A binder to the bacterial phosphocarrier protein faced a mixed surface, where exposed hydrophobic side chains on short helices lay beside hydroxyl groups and backbone atoms. Covering the greasy parts removes water favorably, but any polar group buried along the way needs a new partner.

The target, from Alphaproteobacteria: MTDRCVTLCNERGLHARASAKFVRLAGEFDAEVTVDKAGQSVVGTSIMGLMLLAAACGEAIRIRAEGPEAEAAVAALADLVGRGFDE

The starting nanobody, numbered sequentially along its chain: QVQLQESGGGLVQAGGSLRLSCAASGRTFDIKYMGWFRQAPGKEREFVAAVSTRDGSTYNADSVKGRFTISRDNAKNTVSLQMNSLKPEDTAVYYCAAEVYDPETGKFYYYWGQGTQVTVSS

Predicted complex (target, then binder):
Amino acid sequence: MTDRCVTLCNERGLHARASAKFVRLAGEFDAEVTVDKAGQSVVGTSIMGLMLLAAACGEAIRIRAEGPEAEAAVAALADLVGRGFDE
Amino acid sequence: QVQLQESGGGLVQAGGSLRLSCAASGRTFDIKYMGWFRQAPGKEREFVAAVSTRDGSTYNADSVKGRFTISRDNAKNTVSLQMNSLKPEDTAVYYCAAEVYDPETGKFYYYWGQGTQVTVSS
Repeated sequence: MTDRCVTLCNERGLHARASAKFVRLAGEFDAEVTVDKAGQSVVGTSIMGLMLLAAACGEAIRIRAEGPEAEAAVAALADLVGRGFDE
Repeated sequence: QVQLQESGGGLVQAGGSLRLSCAASGRTFDIKYMGWFRQAPGKEREFVAAVSTRDGSTYNADSVKGRFTISRDNAKNTVSLQMNSLKPEDTAVYYCAAEVYDPETGKFYYYWGQGTQVTVSS
């Protein structure tokens, strides 16, 4: 299992468009992605699940992955979050 | 396989209210989330609201926050969207959606209803 904690930096946080970008990218990897916030966990390929975390700008999430491409998935997703979902 | 059937759409004047319902049938045990999306002519389909089947938590899009309420019927398999203070920009086809998790593939699968038209006149 590979993981990384990242802080949201885009104004709207994990809103619908950001969550859709996250899910699309996560689905490109042969890995099971999980996102944690404040003791809650959701599958990283669920748009509705990600929005229900209600992660705002300035809040941290933990991205975890397991599988053949887990390290690549975590690195790519952390980069996407760090770029503010290109917003 | 999950089937979704929407009802409750129609024509309403601005400031009015409508209540949409969505009934799920088929293999409903695996549904993790249910929600509503909408699509206005010439625009992309957008998220409206979602509810978790695990703990009942809900989330509304910013554009409808405070005006729309999603709820799930305790009897089961039905979600509703109460739409208050409707505006002309709420005019769209509203789609019920279900997210189903398949533990064998580790993926979510999406099921959609046929859509119900909501028209808000000024």

Every structure and binding outcome here was computed, not measured.

At the start, the binder's Tyr33, Phe37, Ala50 and Glu99 surrounded the target's Met48, and Glu99 also hydrogen-bonded to the target's Ser46. The binder's Phe47 and Tyr59 lay against the target's Met51, while binder Asp62 paired with target Arg12. Each trial made substitutions in the running best, initially this design.

In trial 1, Tyr33 to Asn with Tyr101 to Phe left the binder about equally potent in the prediction. The binder's CDR1 residue Tyr33 had covered the target's Met48, Gly49 and Leu52. Asn kept only Met48 but hydrogen-bonded to Ser46, perhaps offsetting the lost packing. Binder Phe37 also left Met48, and position 101 made no lasting contact either way. Neither substitution was kept.

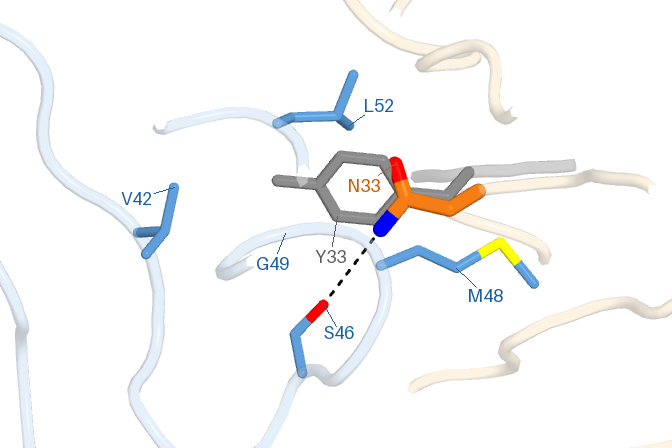
Tyr33 to Asn near target Ser46, Met48 and Leu52, with the old side chain gray, the new one orange and target residues blue. Dashes in these pictures mark polar contacts in a single prediction; the discussion ignores those that don't recur across predictions.

Trial 2 combined Gly106 to Arg and Phe108 to Pro in CDR3, and the variant was expected to bind more tightly. Arg106 formed a salt bridge with the target's Glu32, beyond glycine's reach. Pro108 packed against target Thr45 and Ser46, where Phe had met Val43 and Ser46, while binder Glu99 lost hold of Met48. The charge pair and a stiffer loop could both have helped. This became the running best.

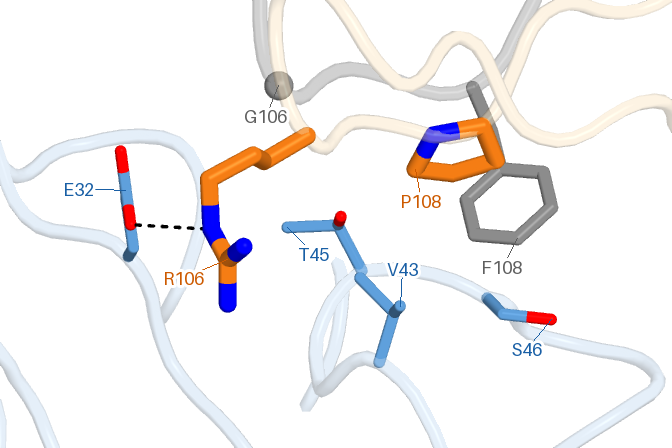
Gly106 to Arg and Phe108 to Pro with target Glu32, Val43, Thr45 and Ser46.

For trial 3, Lys32 to Tyr and Lys107 to Tyr, the predicted effect on affinity was strongly detrimental. Neither lysine had held the target steadily, and the variant could not be placed reliably, so contacts offered no explanation. The pair was set aside.

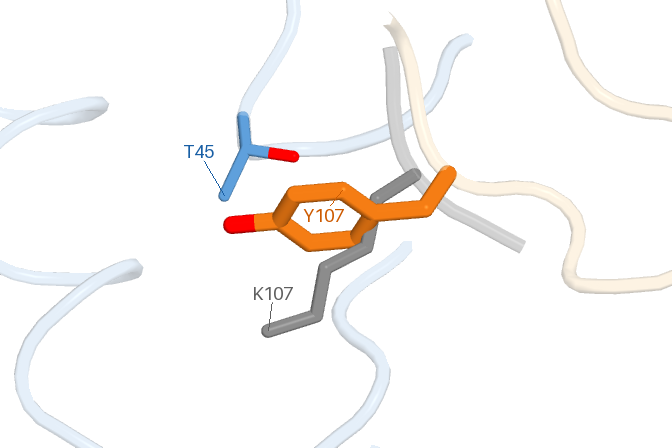
Lys107 to Tyr near target Thr45, with the variant laid onto the earlier pose.

Once trial 4 made Gly35 to Leu and Ser57 to Met, the modelled grip was far looser. Binder Gly35 had only grazed the target's Met48, and Ser57 its Leu52. Leucine may have crowded the space beside Met48, but with no dependable pose this remained a guess. Both were dropped.

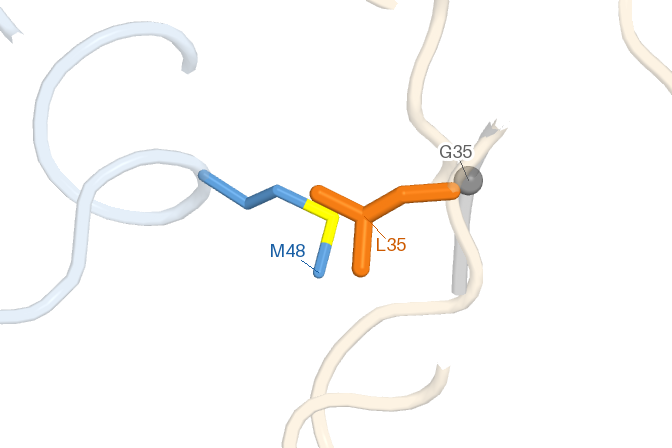
Gly35 to Leu beside target Met48, overlaid on the earlier pose.

In trial 5, the computed effect of Tyr33 to Ser, Ser52 to Val, Tyr101 to Arg and Arg106 to Lys was very unfavorable, and the binding mode became uncertain. The set removed the rings that lay on the target's Met48 and Val43 and altered the partner of its Glu32. Lost packing was a plausible cause, and the running best stood.

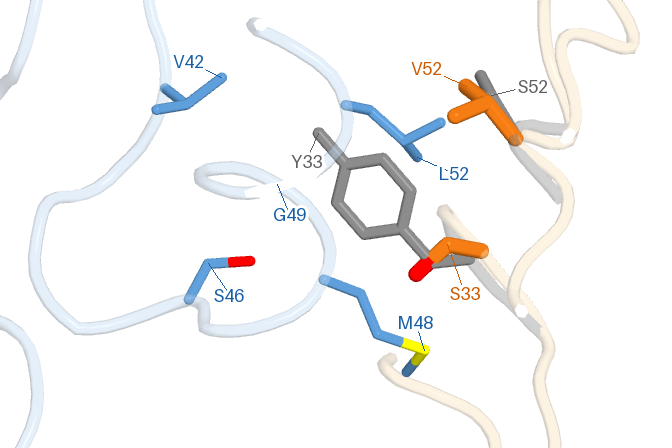
Tyr33 to Ser and Ser52 to Val near target Met48, Gly49 and Leu52, overlaid on the earlier pose.

Trial 6 tested Val51 to Leu, Arg54 to Gly, Tyr59 to Gly and Ala97 to Trp; the predicted verdict was detrimental. Glycine stripped away the CDR2 ring that had covered the target's Met51 and Leu52, while tryptophan added bulk where alanine had just brushed Met48. Either might have hurt, but no clear pose emerged, and the variant was discarded.

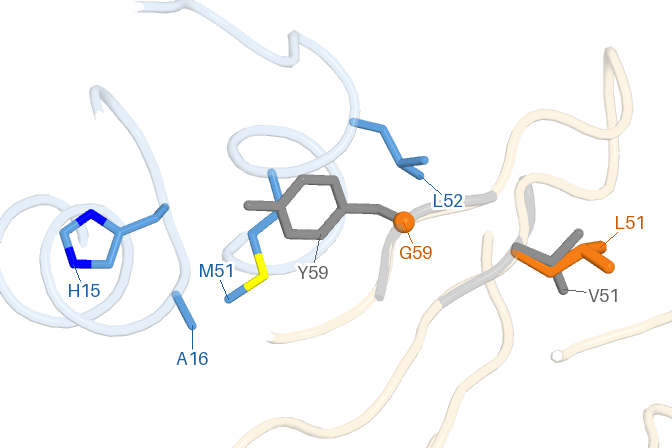
Tyr59 to Gly and Val51 to Leu near target Met51 and Leu52, overlaid on the earlier pose.

In trial 7, Lys32 to Tyr, Gly35 to Val, Tyr101 to Phe and Lys107 to Tyr made the binder far more potent in the prediction. The pose shifted. Tyr32 hydrogen-bonded to the target's Thr45 and rested on Ser46, Val35 reached Met48, and Phe101 moved from Val43 to Thr45. Tyr107 spread over the target's helical Val23, Arg24 and Ile47.

Elsewhere, binder Arg54 met target Val43, Glu99 bonded to the Ile47 backbone, and Phe47 exchanged Met51 for Leu52, while Ala50 left Met48 and Tyr59 left Met51. The same two new tyrosines had fared badly in trial 3, so their value apparently depended on Val35, Phe101 or both. All four substitutions entered the running best.

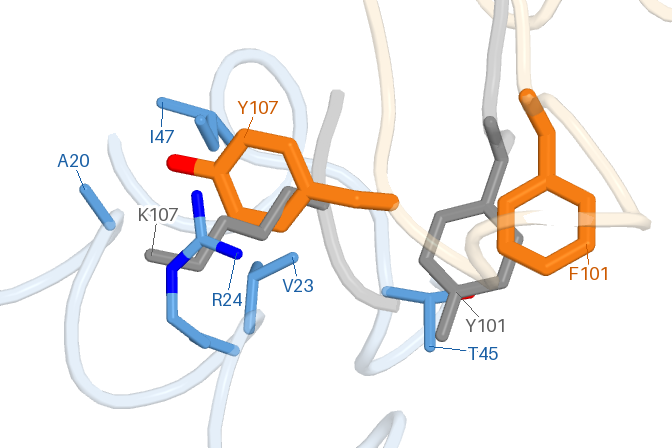
Lys107 to Tyr and Tyr101 to Phe with target Val23, Arg24, Thr45 and Ile47, the old binder laid onto the new pose.

Trial 8, with Arg54 to Phe, Tyr59 to Gln, Glu99 to Phe and Tyr107 to Glu, was expected to bind much more weakly and gave no trustworthy pose. Binder Glu99 had hydrogen-bonded to the target's Ser46 and the backbone of Ile47 and Met48. A carboxylate suits the exposed amides at the start of a helix, and phenylalanine cannot replace it there. Two packing tyrosines were also lost, so the cause stayed ambiguous. Nothing was retained.

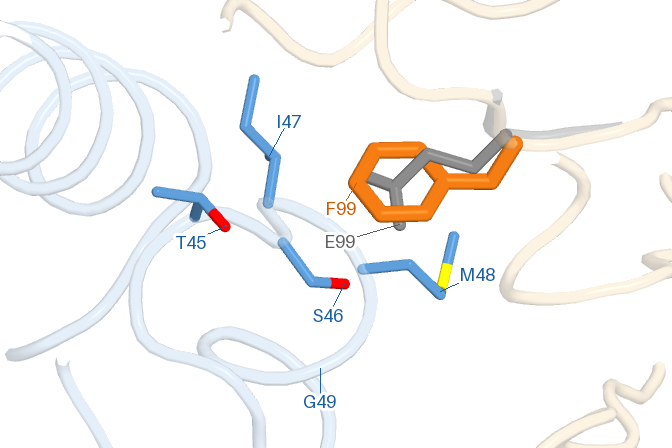
Glu99 to Phe near target Ser46, Ile47 and Met48, overlaid on the earlier pose.

For trial 9, Tyr32 to Met and Arg54 to Tyr, the computed effect on affinity was detrimental. Met32 packed against the target's Thr45 and Ser46 but lacked tyrosine's hydrogen bond to Thr45. Tyr54 touched target Val43 just as arginine had. The missing bond was the likeliest explanation, and the pair was rejected.

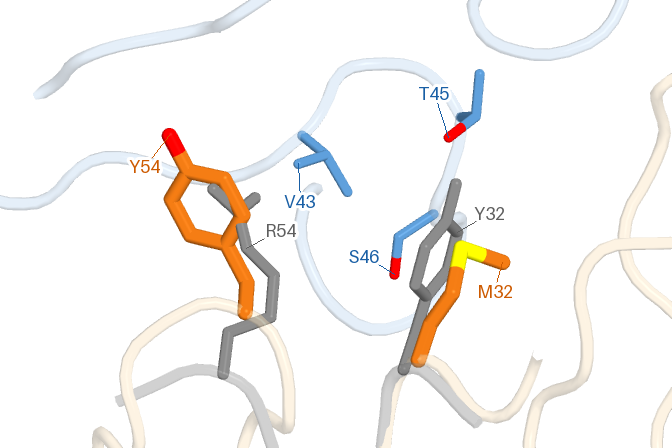
Tyr32 to Met and Arg54 to Tyr with target Val43, Thr45 and Ser46.

After Tyr33 to Asp and Tyr107 to Gly in trial 10, the binder was predicted to grip more loosely. It adopted a different pose, with Asp33 salt-bridged to the target's Arg12 and Gly107 skimming its Ala54 and Ala56. The charge pair apparently could not repay the loss of rings on the Met48 and Val23 patches. The running best was unchanged.

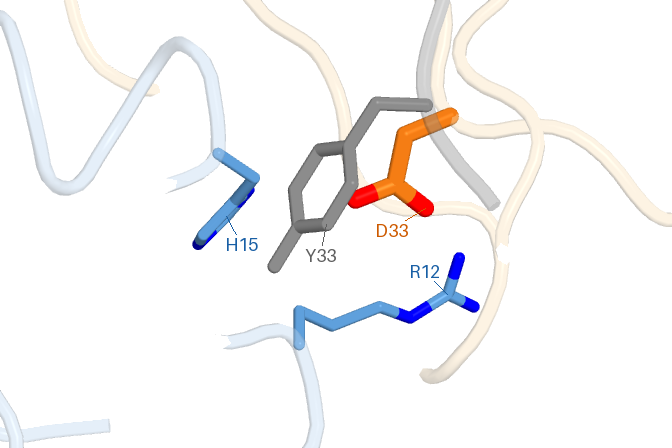
Tyr33 to Asp with target Arg12 and His15, the old binder laid onto the new pose.

In trial 11, the modelled effect of Asp30 to Gly and Ser57 to Ile was favorable. Neither position, in CDR1 and CDR2 respectively, touched the target steadily before or after, so contacts did not explain the gain. An influence on loop shape was possible. Both substitutions were carried forward.

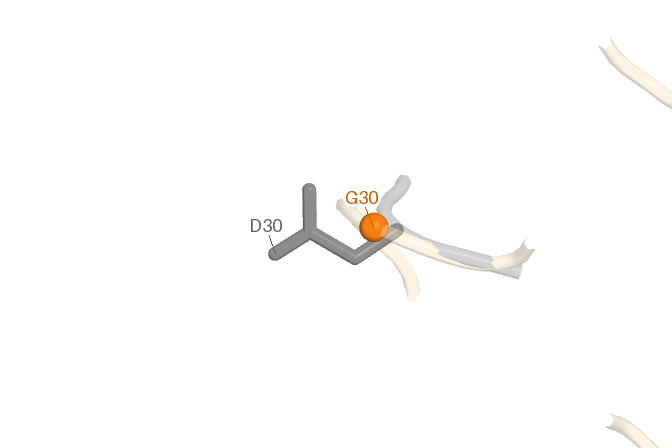
Asp30 to Gly, with no target residue close enough to be drawn.

Trial 12 tried Tyr33 to Arg and Phe101 to Ile; the computed verdict was severely detrimental, with no settled pose. Arginine would bring charge to the target's nonpolar Met48, Gly49 and Leu52, and isoleucine would replace the flat ring against Thr45 with a branched chain. Either mismatch could have contributed, and neither substitution was kept.

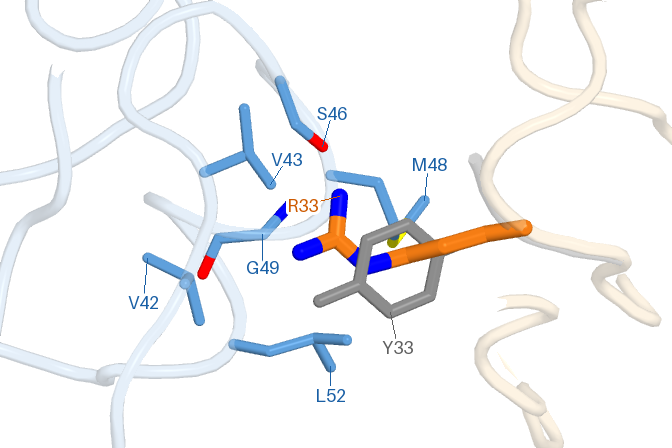
Tyr33 to Arg near target Met48, Gly49 and Leu52, overlaid on the earlier pose.

In trial 13, the reversions Val35 to Gly and Phe101 to Tyr rendered the binder far less potent in the prediction, and its placement became doubtful. Glycine gave up packing on the target's Met48, and tyrosine added a hydroxyl to the ring beside Thr45. Echoing trial 3, this suggested that Val35, Phe101 or both supported the shifted pose. They stayed in place.

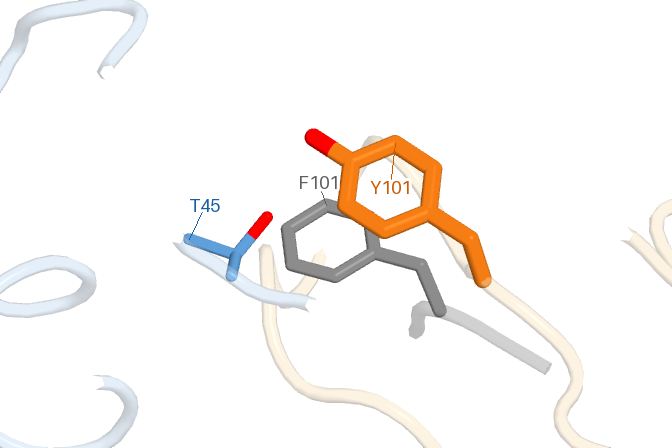
Phe101 to Tyr beside target Thr45.

With Glu99 to Asn and Arg106 to Leu, the trial 14 variant was expected to bind far more weakly and lacked a credible pose. In the running best, Arg106 now hydrogen-bonded to the backbone of the target's Gly27, Phe29 and Ala31, which leucine's side chain cannot do. Asparagine, shorter and neutral, was probably a poor stand-in for Glu99 at target Ser46, Ile47 and Met48. Both were rejected.

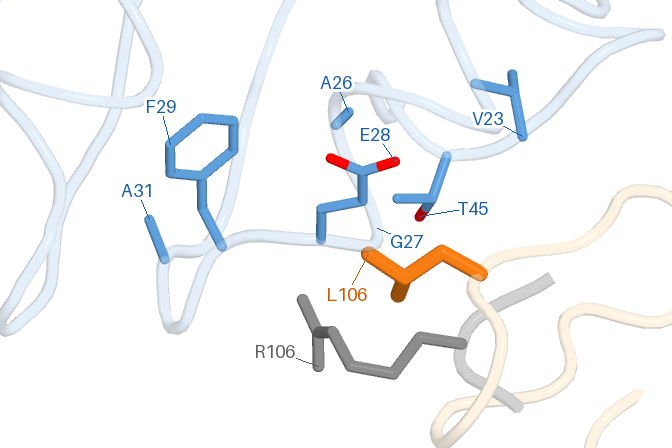
Arg106 to Leu near target Gly27, Phe29 and Ala31, overlaid on the earlier pose.

For trial 15, Val35 to Gly, Phe101 to Tyr, Arg106 to Gly and Tyr107 to Lys, the predicted effect on affinity was strongly detrimental, without a reliable pose. Arginine's backbone bonds were removed, and lysine replaced the ring on the target's Val23 and Arg24. The first two reversions had already sufficed for a large drop, so this discarded variant said little about the others.

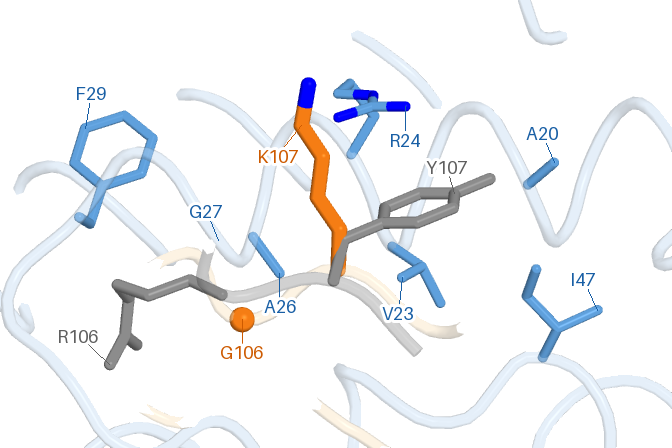
Arg106 to Gly and Tyr107 to Lys near target Val23, Arg24 and Gly27, overlaid on the earlier pose.

Once trial 16 made Tyr107 to Trp and Tyr110 to Ala, the computed grip loosened. Trp107 covered more of the target, adding Ala20 and Ile47 to Val23 and Arg24. However, Ala110 lost tyrosine's packing on target Met48 and its hydrogen bond to that residue's backbone, and binder Arg106 released Ala31. These losses seemingly outweighed any benefit of the larger ring, and neither substitution was adopted.

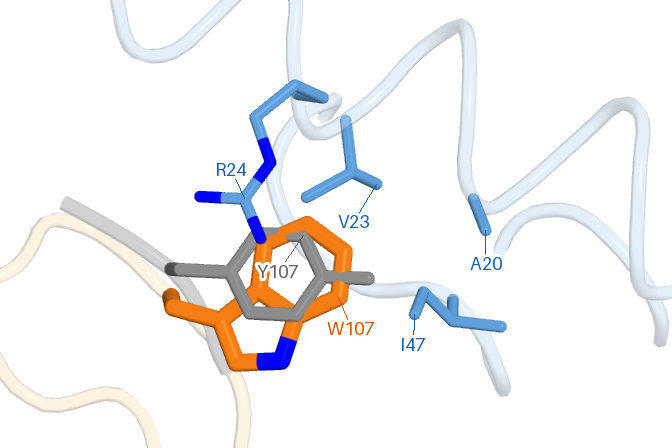
Tyr107 to Trp with target Ala20, Val23, Arg24 and Ile47.

In trial 17, the predicted effect of Tyr32 to Lys, Arg106 to Gly, Tyr107 to Lys and Tyr110 to Leu was highly unfavorable. Together they removed side chains that had bonded to the target's Thr45, its Gly27 region and its Met48 backbone, plus the ring on Val23. The pose was unresolved, so the losses could not be ranked. The running best remained.

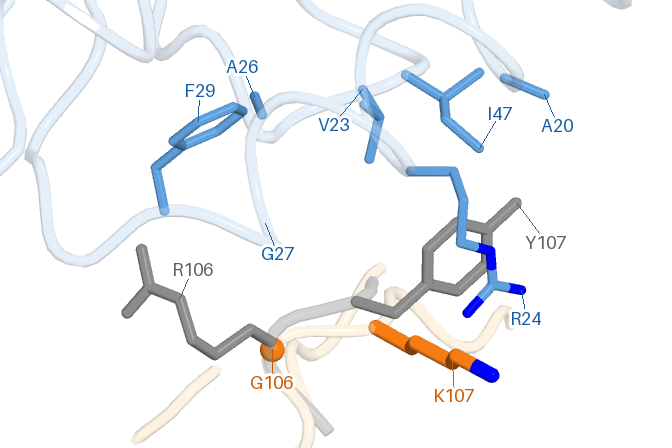
Arg106 to Gly and Tyr107 to Lys near target Val23, Gly27 and Phe29, overlaid on the earlier pose.

Trial 18 examined Tyr32 to Trp, Asp55 to Ser, Phe101 to Leu and Tyr107 to Glu; the modelled verdict was strongly detrimental. Trp32 kept only target Val43, losing the Thr45 hydrogen bond, and Leu101 moved to Val43 and Ser46. Ser55 and Glu107 made no lasting contact. Binder Arg106 left Gly27 and Phe29 and gained a backbone bond to Thr45. New packing by binder Ala50 on Leu52 and Tyr110 on Ile47 evidently did not compensate, and the variant was dropped.

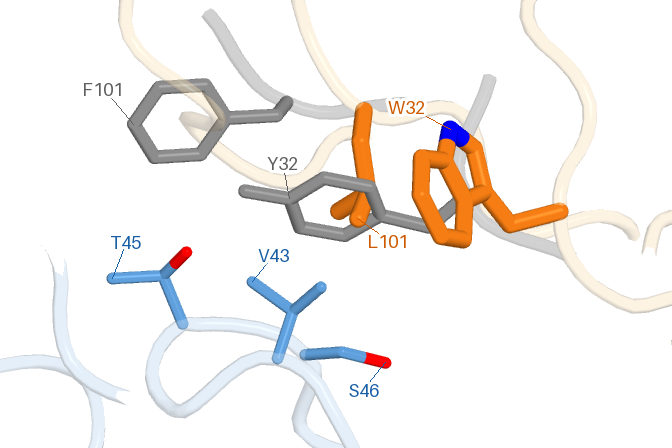
Tyr32 to Trp and Phe101 to Leu with target Val43, Thr45 and Ser46.

The best design overall came from trial 11, with a confidently modelled interface and predicted binding far better than at the start. It carried Asp30 to Gly, Lys32 to Tyr, Gly35 to Val, Ser57 to Ile, Tyr101 to Phe, Gly106 to Arg, Lys107 to Tyr and Phe108 to Pro.

Its sequence: QVQLQESGGGLVQAGGSLRLSCAASGRTFGIYYMVWFRQAPGKEREFVAAVSTRDGITYNADSVKGRFTISRDNAKNTVSLQMNSLKPEDTAVYYCAAEVFDPETRYPYYYWGQGTQVTVSS

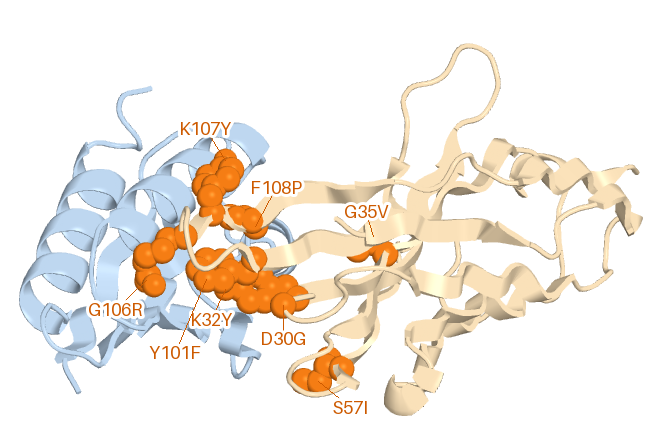
The final complex, with the target pale blue, the binder pale orange and side chains differing from the start as orange spheres.

The predictions favored a nonpolar enclosure for the target's Met48, built from binder Tyr33, Val35, Phe37 and Tyr110, with Phe47 and Tyr59 covering target Leu52. On the neighboring patch around target Val23, they favored an aromatic residue at binder position 107 beside Pro108. Around target Thr45, they preferred Phe101 and a Tyr32 able both to pack and to hydrogen-bond.

The favored polar groups had specific partners: binder Glu99 at target Ser46 and the Ile47 and Met48 backbone, Arg106 at the backbone of Gly27, Phe29 and Ala31, and Tyr110 at the Met48 backbone. Variants that removed these groups, put charge at binder position 33 or 107 in place of tyrosine, or returned positions 35 and 101 together to Gly and Tyr were all predicted to bind worse. Because substitutions always came in groups, this advice applied more securely to combinations than to any single residue.